A surface made mostly of loops, rich in glycine and proline and dotted with charges of both signs, is awkward to grip. It offers few large greasy side chains, and any polar group buried against it must find a partner to replace the water it loses. That is the problem posed by this site on a cupin domain-containing protein from Chloroflexota, and the binder is a nanobody.

Target: MQAFGDYTVVSHHEFPECSLRVLRLEPGQEVAPHYHAHCAQSYLALDGSVEVRVGEVRTVLAPGQAQRVPTGQVHGIRPVGGPATVLSVSVPPLRADDHFPIGAATGEVVSRE

Starting nanobody: EVQLVESGGGLVQAGESLRLSCAASGSIISSNNVGWYRQPPGKQREGVAAIYSDGDTDYAESVKGRFAISKANAKNTVYLQMNSLRPEDTAVYYCKVKKGITSYWGQGTQVTVSS

A model of the two together, with the target as the first chain:
Amino acid sequence: MQAFGDYTVVSHHEFPECSLRVLRLEPGQEVAPHYHAHCAQSYLALDGSVEVRVGEVRTVLAPGQAQRVPTGQVHGIRPVGGPATVLSVSVPPLRADDHFPIGAATGEVVSRE
Amino acid sequence: EVQLVESGGGLVQAGESLRLSCAASGSIISSNNVGWYRQPPGKQREGVAAIYSDGDTDYAESVKGRFAISKANAKNTVYLQMNSLRPEDTAVYYCKVKKGITSYWGQGTQVTVSS
């Protein structure tokens, strides 16, 4: 298991149709607000609970529950009630240059893409 | 350069309280996520409490209702109030601030809870 920035990428799988990522988040970690210009994403809670923010709407996912994020929509992820594991599915596959952070002009947001 | 210094640890009896402080050398507490982590003897470090830059808080289930995180932006300090302490809370406690891609960690403060 590797630690990457503000969360851990447990695994990453790239297929012609989609990208799959399994993420682990501890309290205080997050996938910071950002959007994608080319893919839509879906998040599915695998263990623990996560809050997914899509625009101004906050939805808490219990294990087995999912939330779709349309292309171009600003979104972010935080754990709720302790550590969590979430599956991210990107369709079409997530491109390395398809990550646009919001609010923080601190330089590039480095993520595993 | 950011430095984080934890203080307030010590030896206490079960049921007592402690308040930990994390003082930052830079003005970074108000605009960044801050977490408290702990490493029990012989175990991996685990997240226990967090305060996000927007003020939202979260807690590990094992400490929820007993621990409270807060911050004083003017003092560039984050606090962890630990009530109703139990022997299983024994650990070295660390604060962490994420600024951009860099994580800053304190040196840690020991909390020991005897039964």

Nothing here is measured: the structures are computed, and the effect of each change is inferred from how a prediction rates the interface. Residues are numbered sequentially along each chain, not by an antibody scheme. All changes are made in the binder and compared with the current lead, initially the starting nanobody.

## Trial 1

Q: What does Y52I, in CDR2, do?

A: It is predicted to weaken binding sharply. The binder's Y52 hydrogen-bonds to the backbone of target G28 and Q29 and rests against target G28, E30 and R78. Isoleucine has neither ring nor hydroxyl, and the variant cannot be placed reliably.

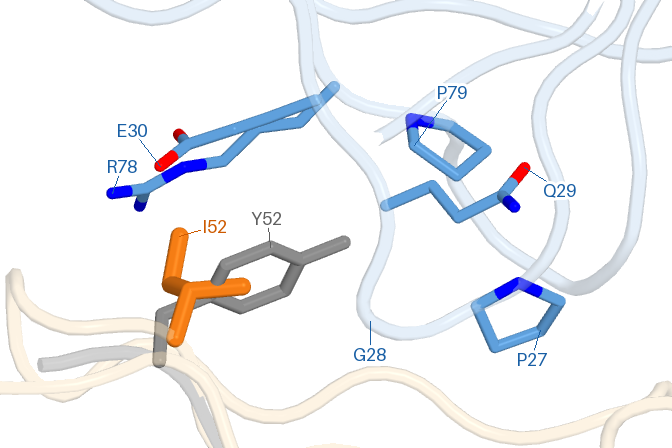
Y52I overlaid on the earlier pose near target G28, Q29, E30 and R78, with the old side chain gray, the new one orange and target residues blue. These views use one predicted model apiece and draw its polar contacts as dashes; the text counts only contacts that most of the models share.

## Trial 2

Q: How does V34T, in CDR1, fare?

A: Predicted binding is essentially unchanged. Neither valine nor the similarly shaped threonine keeps contact with the target, so the lead retains valine.

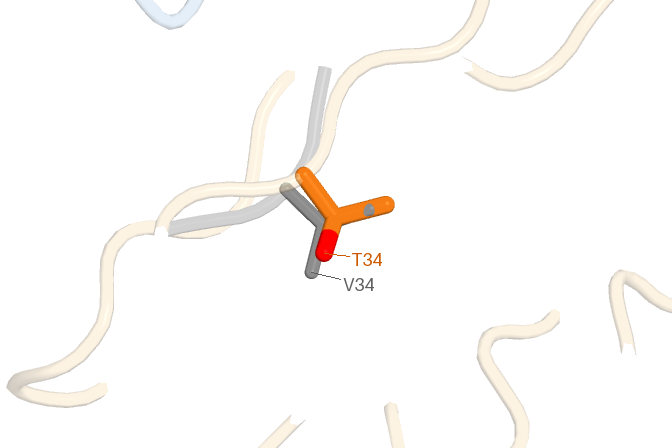
V34T, with no target residue near enough to draw.

## Trial 3

Q: What about Y52F?

A: This is predicted to destabilize the complex greatly. Phenylalanine keeps the ring, yet no dependable pose emerges, suggesting that the hydroxyl's bonds to the target backbone matter.

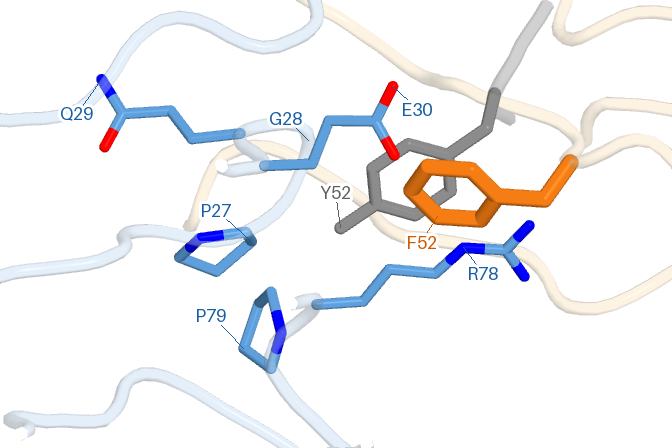
Y52F beside target G28, Q29, E30 and R78.

## Trial 4

Q: What follows from Y52D/D58E, both in CDR2?

A: The pair is predicted to weaken binding severely. Besides replacing the tyrosine, it lengthens binder D58, which lies against target V80 and hydrogen-bonds to the backbone of target G81 and G82. The variant's placement is uncertain, and this trial cannot divide the blame.

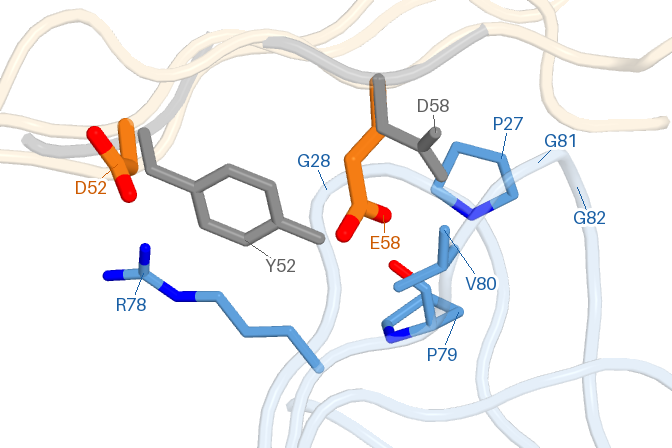
Y52D/D58E overlaid on the earlier pose near target G28, R78, V80, G81 and G82.

## Trial 5

Q: And Y52D alone?

A: It too is predicted to weaken binding severely, again without a trustworthy pose. Aspartate is probably too short to replace tyrosine, and brings negative charge toward target E30. This change could account for the previous result by itself.

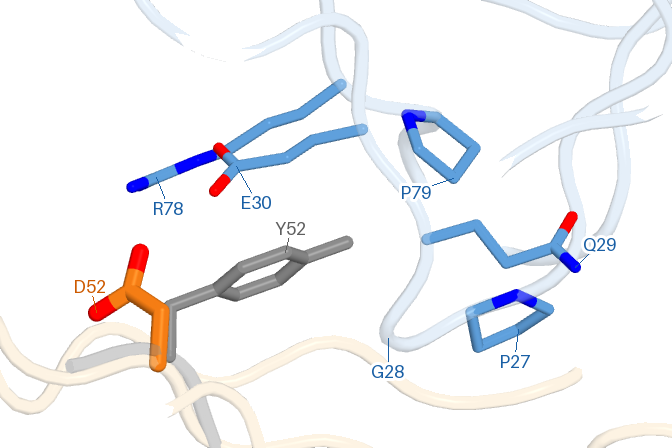
Y52D overlaid on the earlier pose near target G28, Q29, E30 and R78.

## Trial 6

Q: What does K98R, in CDR3, do?

A: It is predicted to stabilize the complex. Like lysine, arginine hydrogen-bonds to the backbone of target G5 and lies against target D6, but it adds a salt bridge to D6. Its broad guanidinium group probably meets the carboxylate more readily. This variant becomes the current lead.

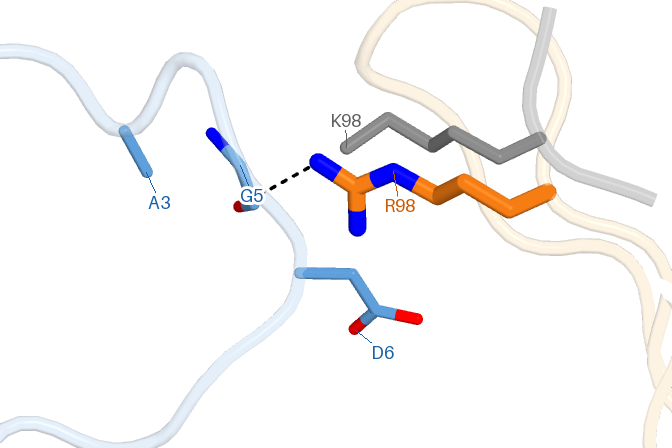
K98R beside target A3, G5 and D6.

## Trial 7

Q: How does N33G, in CDR1, fare?

A: A large destabilization of the complex is predicted. The asparagine hydrogen-bonds to target E30, which glycine leaves unpartnered. Binder A50 also loses touch with target P27, and binder D58 loses its bond to target G82, so the asparagine may help seat the wider interface.

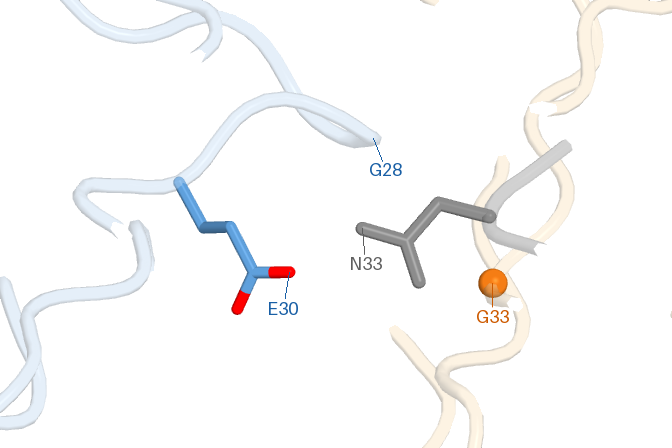
N33G beside target G28 and E30.

## Trial 8

Q: What happens with Y52H?

A: Binding is predicted to weaken greatly, and the pose is unresolved. Histidine is aromatic and can hydrogen-bond, but probably lacks tyrosine's reach to the backbone of target G28 and Q29.

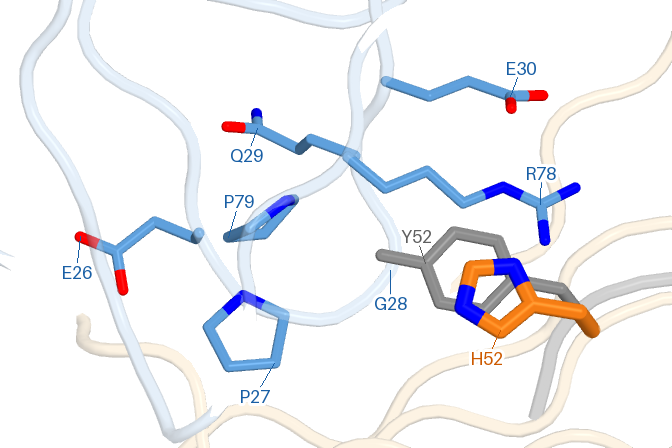
Y52H overlaid on the earlier pose near target G28, Q29, E30 and R78.

## Trial 9

Q: What about N33S/S103K, spanning CDR1 and CDR3?

A: Together they are predicted to destabilize the complex strongly. The first shortens the partner of target E30, while the second puts a long cation where serine just grazes target D6. With no reliable pose, their effects cannot be separated.

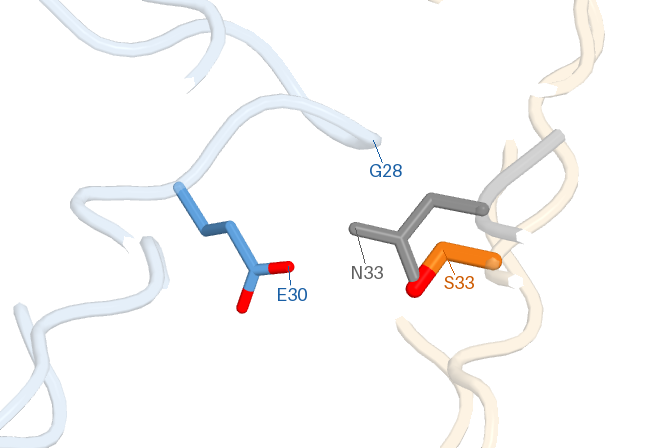
N33S beside target G28 and E30.

## Trial 10

Q: What does Y52F do now that the lead carries R98?

A: Again it is predicted to weaken binding sharply. This time the ring is modelled against target G28, E30 and R78, but the bonds to the backbone of target G28 and Q29 are gone. Binder G47, A50 and D58 also lose contacts with target E26, P27 and G82, respectively. Packing alone appears insufficient.

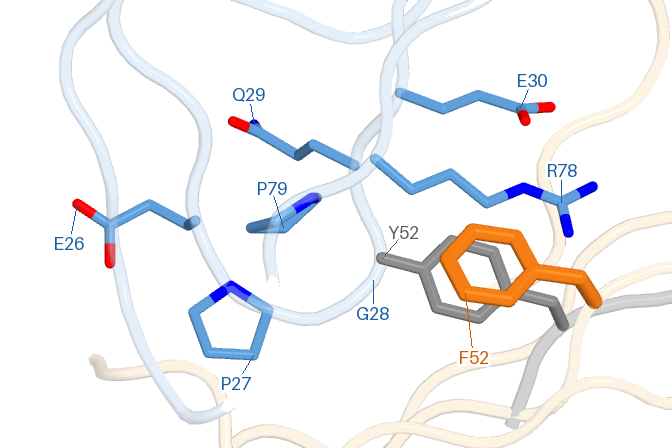
Y52F beside target P27, G28, Q29, E30 and R78.

## Trial 11

Q: What comes of K96D, in CDR3?

A: The reversal is predicted to destabilize the complex greatly. Lysine forms a salt bridge with target D6, whereas aspartate makes no lasting contact. The pose shifts, and binder R98 trades its packing against target D6 for packing against target Q29. Repulsion between the acids is a plausible cause.

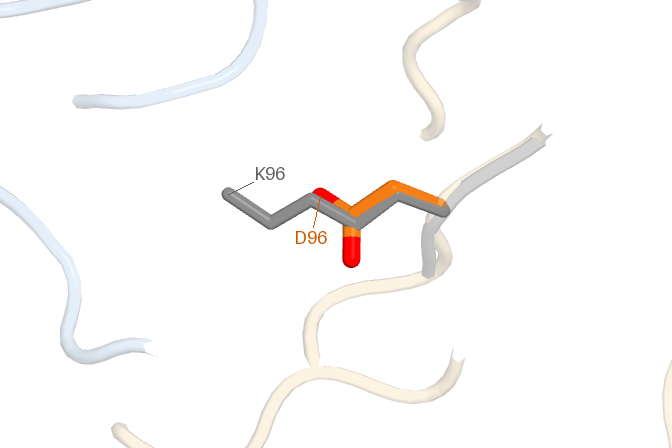
K96D with the old binder overlaid on the new pose and no target residue near enough to draw.

## Trial 12

Q: How does N33S/R98F fare?

A: It is predicted to weaken binding. Serine only brushes target G28 and E30, losing the hydrogen bond. Phenylalanine lies against target D6, G28 and Q29 but gives up arginine's salt bridge and backbone bond. Hydrogen bonds to target E26, Q29 and G82 also disappear. Either change could be responsible.

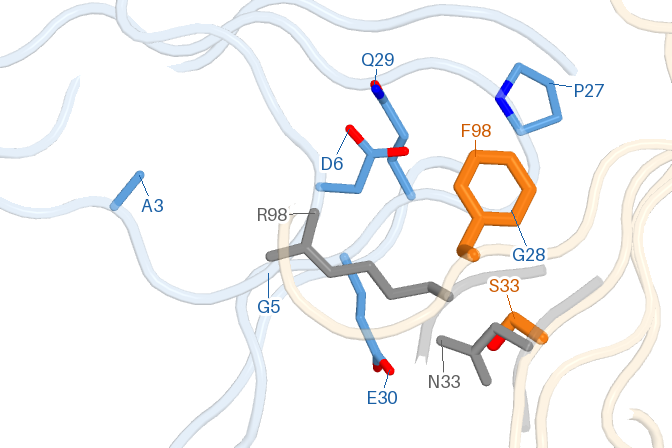
N33S/R98F beside target G5, D6, G28, Q29 and E30.

## Trial 13

Q: What does D58S/Y59K, in CDR2, do?

A: The complex is predicted to be much less stable. Serine bonds to the backbone of target P79, replacing aspartate's contacts with target V80, G81 and G82. Lysine only skims the target, and the tyrosine's backbone-to-backbone bond with target G82 is lost, as is binder G47's bond to target E26. Together they seem to loosen the hold on this loop.

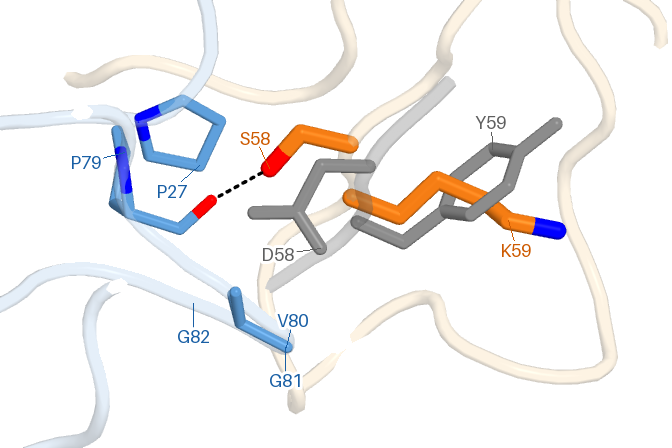
D58S/Y59K beside target P79, V80, G81 and G82.

## Trial 14

Q: What about Y52Q?

A: It is predicted to weaken binding heavily, leaving no convincing pose. Glutamine can hydrogen-bond, but presumably cannot match a rigid ring that both packs and positions a hydroxyl.

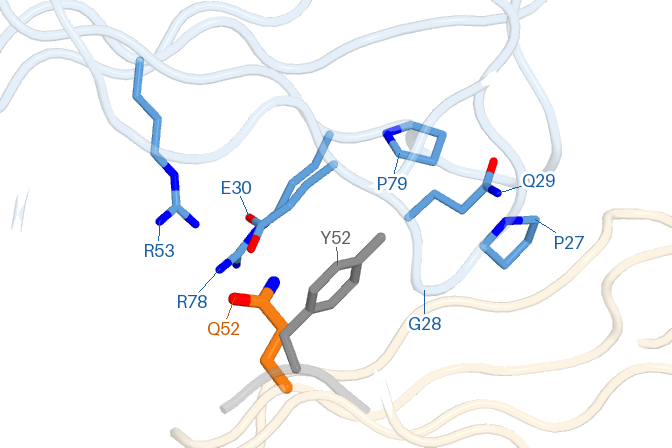
Y52Q overlaid on the earlier pose near target G28, Q29, E30 and R78.

## Trial 15

Q: What follows from D56V, in CDR2?

A: This change is predicted to strengthen binding. Aspartate forms salt bridges with the target's R53, R58 and R78, but sits near its like-charged E51. Valine merely grazes target R78, and binder R98 loses its bond to target G5. Relief from repulsion, or from the cost of dehydrating a charge, may outweigh these losses, though the contacts do not settle it. This variant becomes the current lead.

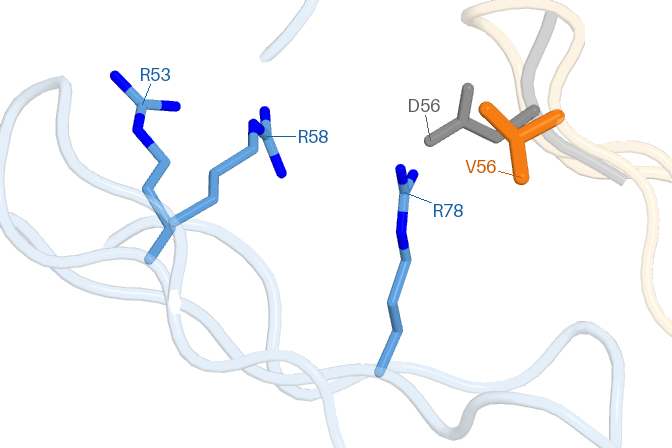
D56V beside target R53, R58 and R78.

## Trial 16

Q: How does Y52F/R98L fare on this lead?

A: A steep weakening of binding is predicted, with no credible pose. The pair removes the hydroxyl that bonds to the target backbone and the charge that pairs with target D6. Y52F is costly alone in earlier leads, so leucine's share is unknown.

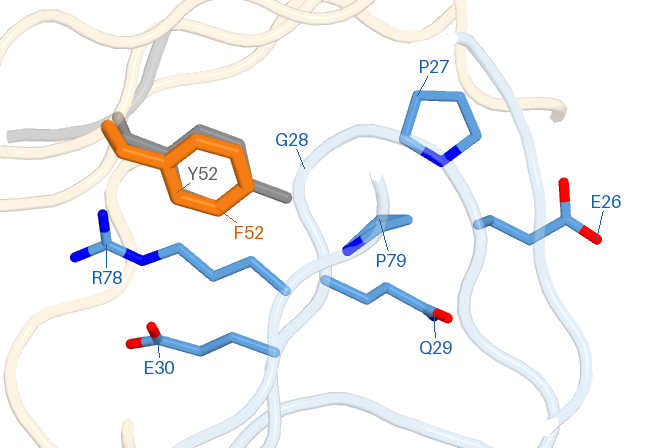
Y52F beside target G28, Q29, E30 and R78.

## Trial 17

Q: What does D58N/K96G, spanning CDR2 and CDR3, do?

A: The pair is predicted to stabilize the complex. Asparagine bonds to the backbone of target P79 and G82, where aspartate used G81 and G82; unlike a carboxylate, its amide can donate to carbonyls. Glycine gives up the salt bridge to target D6 and lightly contacts target F4, without introducing an acid as K96D does.

In the framework, binder Y37 gains packing against target F4 and a bond to target Q29, and binder R45 meets target M1. Binder Y59 loses its bond to target G82, and binder R98 its packing against target D6. Glycine may make room for the target's N-terminus, but neither change is tested alone. Both are carried forward.

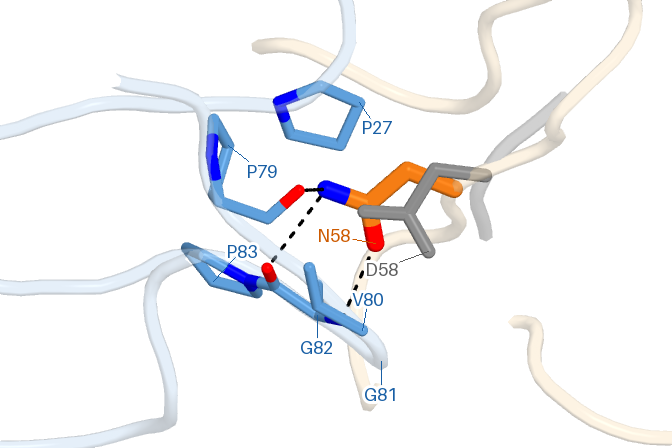
D58N beside target P27, P79, V80, G81 and G82.

## What the target asks of a binder

The best design overall carries D56V/D58N/K96G/K98R. It is predicted to bind far more strongly than the start, with a confidently modelled interface.

Final nanobody: EVQLVESGGGLVQAGESLRLSCAASGSIISSNNVGWYRQPPGKQREGVAAIYSDGVTNYAESVKGRFAISKANAKNTVYLQMNSLRPEDTAVYYCGVRKGITSYWGQGTQVTVSS

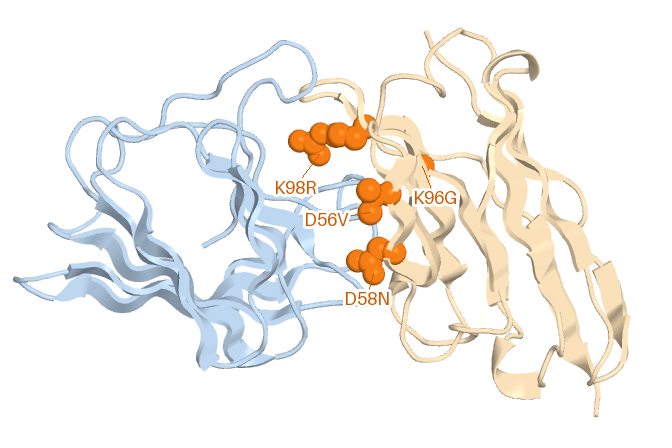
The final complex, with the target pale blue, the binder pale orange and the side chains that differ from the start as orange spheres.

The predictions favor a binder that hydrogen-bonds to the target's exposed loop backbone. Tyrosine at binder position 52 is central, its hydroxyl serving target G28 and Q29 while its ring rests against target R78. They also favor asparagine at 33 for target E30, arginine at 98 for target D6, and valine over aspartate at 56, with binder D54 still pairing with target R78.

Asparagine at 58 and glycine at 96 are favored as a pair. In the final model, binder Y37, R45, R98, S103 and W105 gather around target M1 to F4, although only position 98 among them is tested alone.

The predictions argue against any of the tested replacements for binder Y52, against glycine at 33, and against an acid at 96. They reward salt bridges selectively, so a charge should be judged by all of its neighbours.